# Tuning a nanobody against a fungal homeodomain-like protein

The target was a homeodomain-like protein from the Dothideomycetidae fungi, possibly a single domain of a longer chain. The site spanned a lysine-rich helical face and a nearby loop.

Target sequence: MSLQRSPVVKKGRTNTPWTPAEEQRLKTLRDAGSSWSEIARTFPARTEGSVKKHWYKDMHYAEFAEDESAALLQAIKDYDNNKWKVIGAKVGKPAKACEQFAKEQGWKV

Starting nanobody: QVQLQESGGGLVQAGGSLRLSCAASGSTFRFDFWDWDRQAPGKQRELVATIDKDGSALYADSVKGRFTISRDNAKNTVYLQMNSLKPEDTAVYYCNAFKDLGGDIFEIYWGQGTQVTVSS

Computed backbone of the complex, before any changes:
Amino acid sequence: MSLQRSPVVKKGRTNTPWTPAEEQRLKTLRDAGSSWSEIARTFPARTEGSVKKHWYKDMHYAEFAEDESAALLQAIKDYDNNKWKVIGAKVGKPAKACEQFAKEQGWKV
Amino acid sequence: QVQLQESGGGLVQAGGSLRLSCAASGSTFRFDFWDWDRQAPGKQRELVATIDKDGSALYADSVKGRFTISRDNAKNTVYLQMNSLKPEDTAVYYCNAFKDLGGDIFEIYWGQGTQVTVSS
Repeated sequence: MSLQRSPVVKKGRTNTPWTPAEEQRLKTLRDAGSSWSEIARTFPARTEGSVKKHWYKDMHYAEFAEDESAALLQAIKDYDNNKWKVIGAKVGKPAKACEQFAKEQGWKV
Repeated sequence: QVQLQESGGGLVQAGGSLRLSCAASGSTFRFDFWDWDRQAPGKQRELVATIDKDGSALYADSVKGRFTISRDNAKNTVYLQMNSLKPEDTAVYYCNAFKDLGGDIFEIYWGQGTQVTVSS
């Protein structure tokens, strides 16, 4: 996503898109429990409001409702149940054999 | 219950102009930000313009100099004036509104979208 300065933009705010490095810093500070005022001080070209907005709109960390949480868990289980079948089909080996061999090799799976 | 309703979309020839409006109902407060996003067929939704409580605006590179976002706080309405329209501006345009209630309470209201089609 990219924003550029317009001649109608009022003074004092950056029109620079958020970079991955800025987003990583924002996430790190939020995960550490920093306040919004503390976080905003590390982004001197941005206002506290614009930092907070970017977090809630674009970084997708909204709370899950109970039914959404249940749907996510079920989707993860469905994927895990089929993971080794898909892998086995690709390499031409039984699903259980692929899983067992990968675990014996110490691969992170 | 806060609701956003976009209007002003339609079919226009290249080089033409449209003015989109998005009015909020069901709120007694002023929003901290308004956005206009758009999504063209087969593409990801992108931010077109944003305006803060003080009236400061930012624009995507692709629309800079052609589009103007503005707000009317008395009507709880945001506008997007789109001039010098090009076929690549064809998309569904969405307004979004934002209210900061303090702490970790930050509310996002999503518009339903209005189609803009620019013919060559």

Numbering runs sequentially along each chain, without an antibody scheme. All structures and outcomes here were computed, and none was measured in an experiment.

On the target, the helical face included R30, W36, G49, K52, K53, Y56, K57 and D58, and the loop ran from K10 to N15. The nanobody's CDR1 and CDR3 met the helices, while CDR2 reached toward the loop. The starting design was the first running best.

## Round 1: G55R/N96V/F98Y/F106Y

The binder's G55 and N96 only grazed target K10 and K57, respectively. Its F98 rested on target K53 and K57, and its F106 on target K52, K53 and Y56.

The variant ranked far lower and had no reliable pose. New hydroxyls on the rings may have fitted poorly, but any of the four mutations could have been responsible.

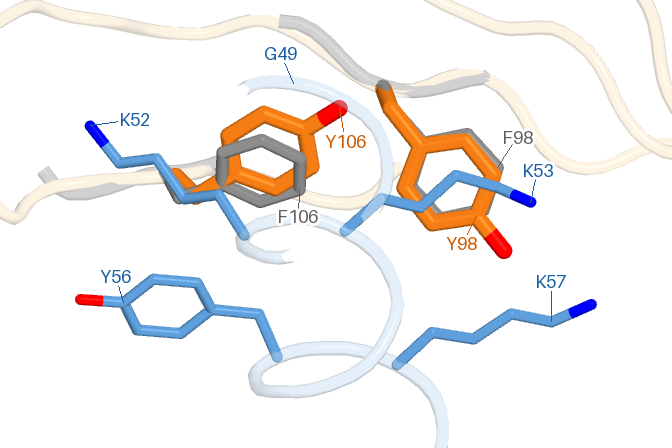
F106Y and F98Y laid onto the earlier pose near target K52, K53, Y56 and K57, with old side chains gray, new ones orange and target residues blue. The close-ups each come from a single predicted structure, whose polar contacts are dashed; a bond that most other predictions lack is treated as absent in the text.

## Round 2: F33I

In CDR1, the binder's F33 lay against target G49 and K53.

Predicted binding was weaker, and the model could not place the nanobody with confidence. Glycine leaves a helix surface exposed, and a flat ring probably covered that patch better than branched isoleucine could.

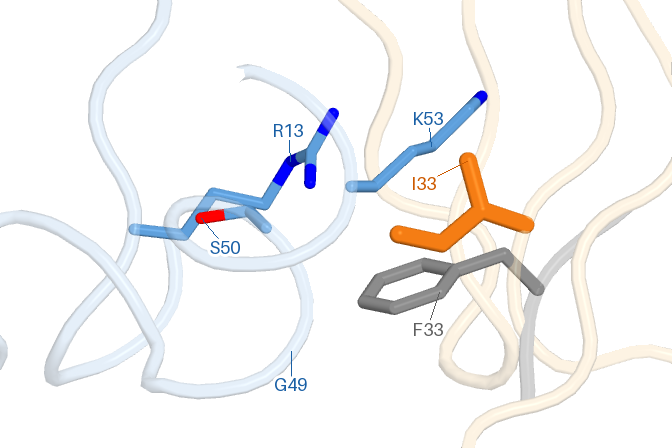
F33I beside target G49, S50 and K53.

## Round 3: D35N/S56R/Y59F/F106L

The binder's D35 formed salt bridges with target K53 and K57, and its F106 leaned on target K52, K53 and Y56. Binder S56 brushed target K10 and R13, while binder Y59 had no lasting contact.

This design scored far below the running best, with no dependable pose. Removing an acid and adding an arginine plausibly suited this positive site badly, though neither was tested alone.

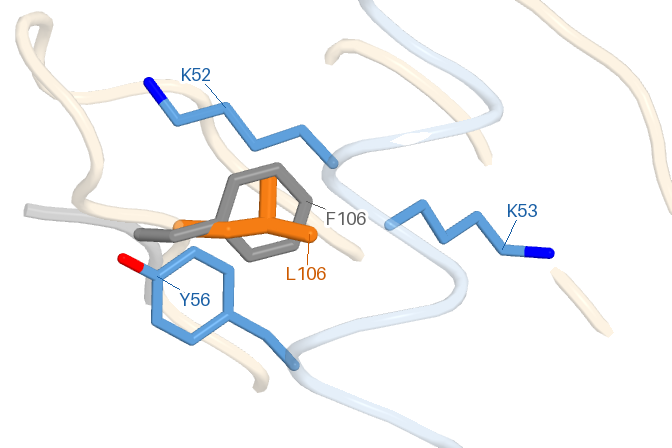
F106L laid onto the earlier pose near target K52, K53 and Y56.

## Round 4: D35R/D52L/A57E/F98R

The binder's D35 and F98 both engaged target K53 and K57, through charge and packing respectively. Binder D52 and A57 made no steady contact.

By the model, the variant was much less likely to bind, and its placement was uncertain. Arginines facing the target's lysines suggest repulsion, although the other mutations may have contributed.

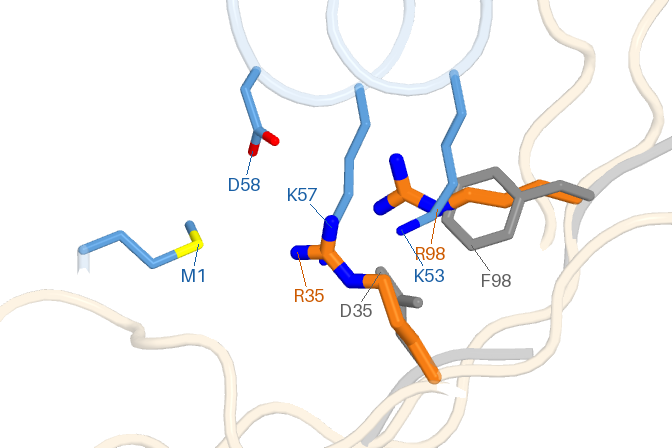
F98R and D35R laid onto the earlier pose near target K53, K57 and D58.

## Round 5: Y59I

The binder's Y59, in CDR2, had no consistent partner on the target.

The design ranked about level with the running best and was not kept. The pose shifted, but isoleucine found no steady contact either, so there was apparently little to lose.

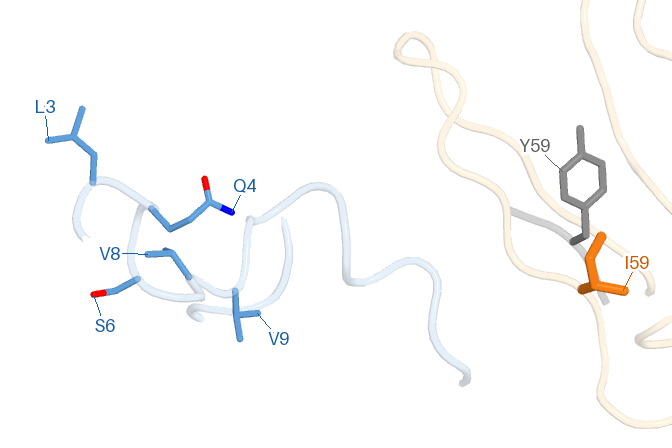
Y59I with target L3, Q4, S6, V8 and V9.

## Round 6: D100S

In CDR3, the binder's D100 packed against target K52 and formed a salt bridge with it.

Predicted binding became far weaker, and no convincing pose emerged. Serine can hydrogen-bond but carries no charge, so the acid probably helped anchor CDR3.

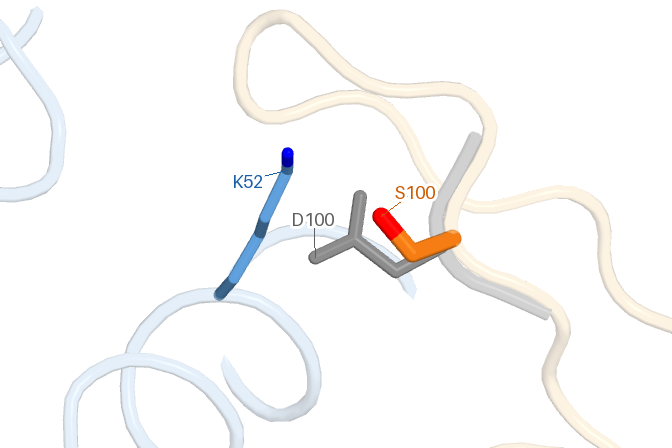
D100S laid onto the earlier pose beside target K52.

## Round 7: A57M/L58Q/Y59W/D100L

The binder's L58 sat on target T14 and N15, and its D100 paired with target K52. Binder A57 and Y59 had no regular contacts.

The variant scored below the running best and lacked a trustworthy pose. Losing the acid at binder position 100 could explain this, as in round 6, leaving the CDR2 mutations hard to judge.

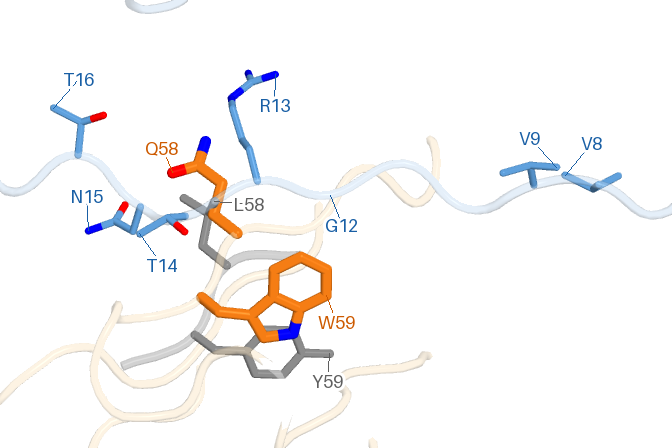
Y59W and L58Q near target G12, R13, T14 and N15.

## Round 8: D104P

The binder's D104 formed a salt bridge with target R30, and its backbone hydrogen-bonded to target Y56.

The result was expected to be a weaker binder, with no settled pose. Proline removes both the charge and the backbone NH while restricting the loop, and any of these effects could have mattered.

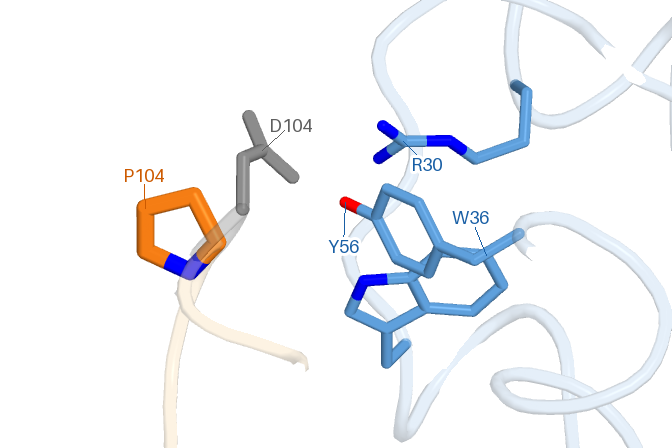
D104P near target R30, W36 and Y56.

## Round 9: L58S/Y59W/F106V/I108L

In CDR2, the binder's L58 touched target T14 and N15, while its Y59 had no steady partner. In CDR3, F106 covered target K52, K53 and Y56, and I108 met target Y56 and K57.

This design ranked higher and became the running best, carrying all four mutations forward.

The pose shifted. Binder W59 packed on target G12 and made backbone-to-backbone hydrogen bonds with target R13 and N15, while binder S58 rested on that arginine. Binder V106 kept target K52 and Y56, and binder L108 kept target K57. Elsewhere, binder R45 gained a salt bridge to target D58 and binder N96 a hydrogen bond to target K57, which binder F98 no longer touched. Backbone pairing with the target's loop is a plausible source of the gain, but no single mutation can be credited.

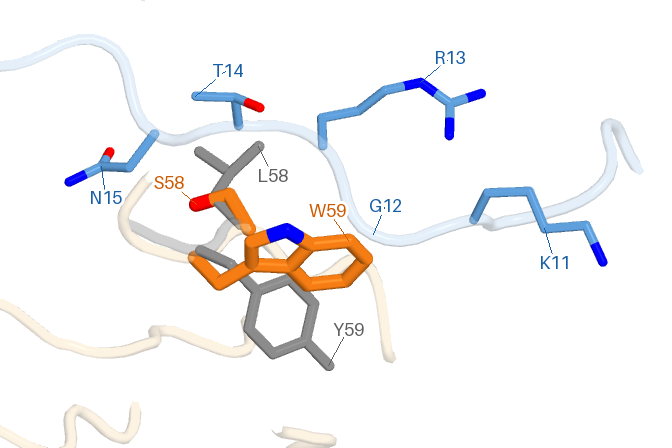
Y59W and L58S along target K11 to N15, with the old binder laid onto the new pose.

## Round 10: L108R

The binder's L108 lay against target K57.

The variant was far less likely to bind, by the model, and could not be confidently positioned. Leucine can pack along a lysine's hydrocarbon stem, whereas arginine probably brought a repelling charge too close.

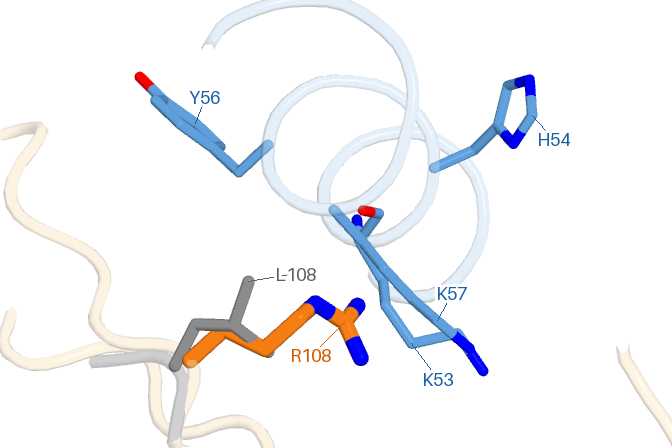
L108R laid onto the earlier pose near target K53, Y56 and K57.

## Round 11: N96T

The binder's N96 hydrogen-bonded to target K57.

Predicted binding was essentially unchanged, so the running best stayed. Threonine packed on the lysine instead, binder W59 gained contact with target R13, and binder D61 lost contact with target T14. The hydrogen bond seemed dispensable.

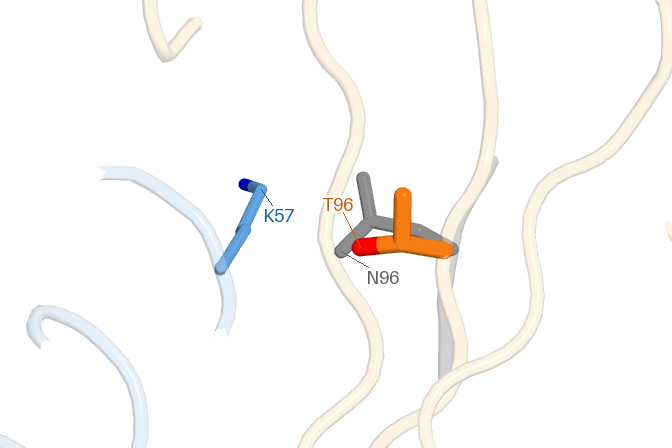
N96T beside target K57.

## Round 12: S27G/F98L/G103D/L108F

The binder's S27 had no steady contact. Its F98 packed on target K52 and K53, its G103 backbone hydrogen-bonded to target K52, and its L108 touched target K57.

The design ranked lower. Binder G27 stayed uninvolved and F108 still met target K57, but binder L98 and D103 both lacked the earlier contacts with target K52. Binder D104 also lost a hydrogen bond to target Y56. A looser CDR3 grip may have been the cause, despite the added acid.

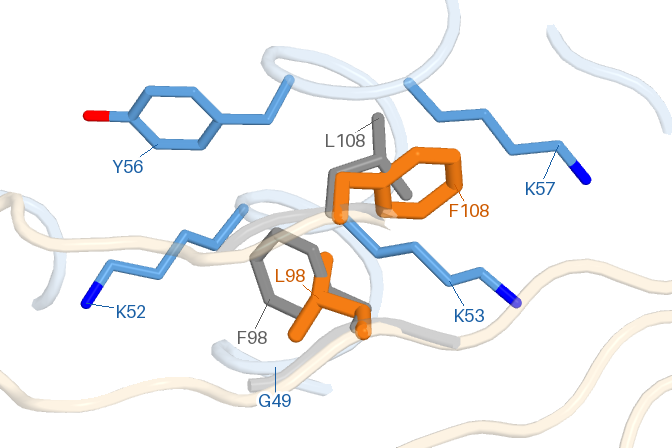
F98L and L108F near target K52, K53, Y56 and K57.

## Round 13: N96K/F98Y/G103M/L108Q

The binder's N96 and L108 contacted target K57. Its F98 lay across target K52 and K53, and its G103 backbone bonded to target K52.

Predicted binding was much weaker, with no reliable pose. Placing a lysine near target K57 may have hurt, but the simultaneous changes obscured the cause.

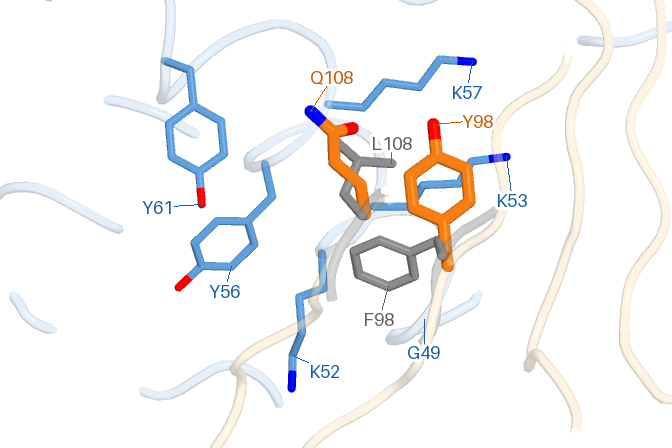
F98Y and L108Q laid onto the earlier pose near target K52, K53, Y56 and K57.

## Round 14: S58T/N96Y/D104T/V106F

The binder's S58 touched target R13, its N96 bonded to target K57, and its V106 packed on target K52 and Y56. Binder D104 held a salt bridge to target R30 and hydrogen bonds to target W36 and Y56.

The variant scored far below the running best. Binder T58 added target N15, binder Y96 packed on target K57, and binder F106 regained target K53. However, binder T104 kept only the backbone bond to target Y56, binder F98 traded target K52 for K57, and binder W110 lost target K57. The new packing probably could not offset the lost aspartate network, though that mutation was not isolated.

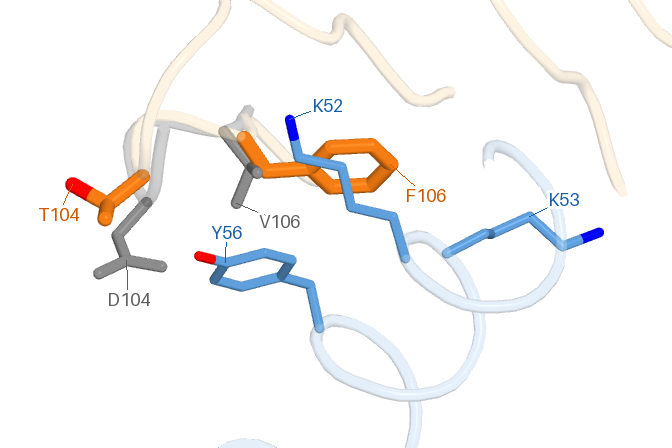
V106F and D104T near target K52, K53 and Y56, with the old binder laid onto the new pose.

## Round 15: A57W

In CDR2, the binder's A57 made only glancing contact with target R13.

The design was expected to be a stronger binder, and it became the running best. Binder W57 packed on target G12 and formed a backbone-to-backbone hydrogen bond with target R13. Neighboring W59 gained packing on target R13 and T14, plus a hydrogen bond to the threonine, while binder N96 lost its bond to target K57. The broad indole likely covered the exposed glycine and helped seat CDR2 along the loop.

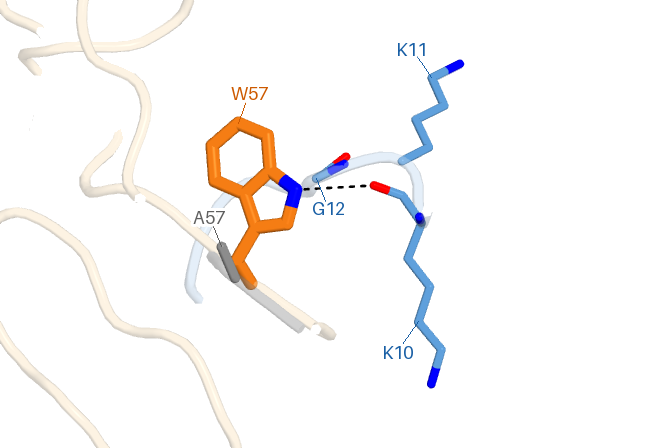
A57W beside target K10, K11 and G12.

## Round 16: F98L

The binder's F98 spanned target K52 and K53.

This variant ranked lower. Leucine reached only target K53, as in round 12, suggesting that the ring's breadth was needed to cover both lysines.

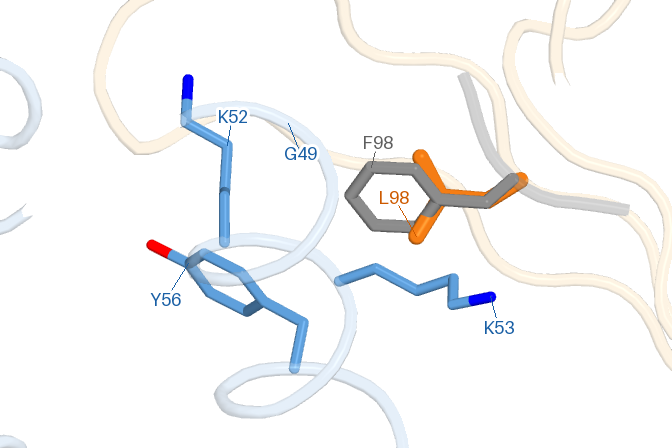
F98L near target G49, K52, K53 and Y56.

## Round 17: D35P/S56I/W59Q/G103T

The binder's D35 paired with target K53 and K57, and its S56 grazed target K10. Its W59 ran along target G12 to N15, and its G103 backbone bonded to target K52.

The model judged binding far less likely and found no convincing pose. The mutations struck contacts with both helix and loop, so the damage may have been shared.

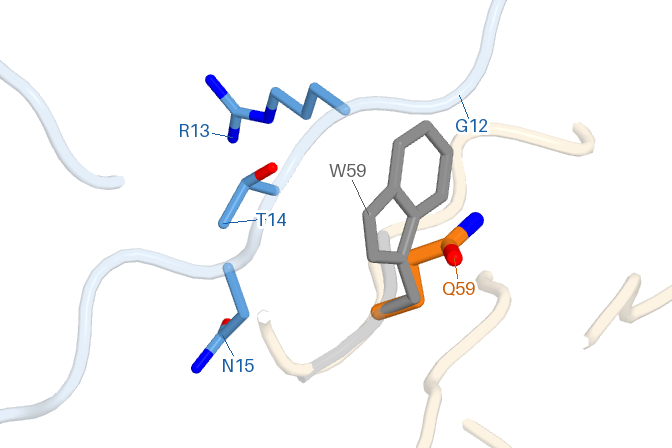
W59Q laid onto the earlier pose along target G12 to N15.

## Round 18: N96S

The binder's N96 now only brushed target K57.

The variant scored about the same and was not adopted. Serine was equally marginal, while binder D35 gained packing on target K57. As in round 11, a small polar replacement seemed to be tolerated.

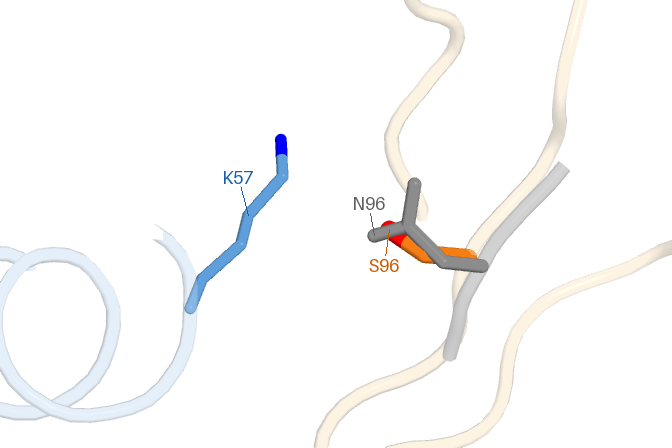
N96S beside target K57.

## What this target wants

The best design came from round 15 and carried A57W/L58S/Y59W/F106V/I108L. It ranked far above the start, with moderate confidence in its predicted interface.

Final nanobody: QVQLQESGGGLVQAGGSLRLSCAASGSTFRFDFWDWDRQAPGKQRELVATIDKDGSWSWADSVKGRFTISRDNAKNTVYLQMNSLKPEDTAVYYCNAFKDLGGDIVELYWGQGTQVTVSS

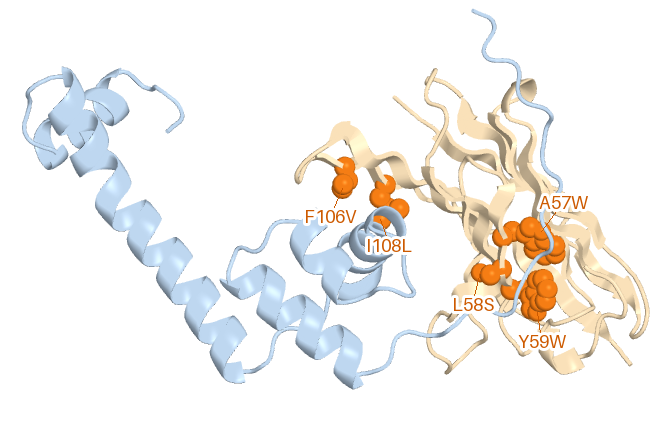
The final complex, with the target pale blue, the binder pale orange and side chains that differ from the start as orange spheres.

The predictions favored well-placed acids against the target's basic helices. Binder D100 paired with target K52, binder D104 with target R30, and binder D35 and D37 with target K57, with D35 also reaching target K53. Of these, only D100 and D104 were tested by single mutations.

They also favored flat rings and compact hydrophobic groups on that face. Phenylalanine suited binder position 33 over target G49 and position 98 across target K52 and K53. Binder V106 and L108 packed beside them, while position 96 tolerated small polar residues.

Along the target's G12 to N15 loop, the model preferred CDR2 backbone pairing with tryptophans at binder positions 57 and 59, the former supported by a single mutation.

The predictions argued against removing the anchoring acids, replacing the phenylalanines at binder positions 33 and 98 with aliphatic side chains, or adding positive charge next to target K57.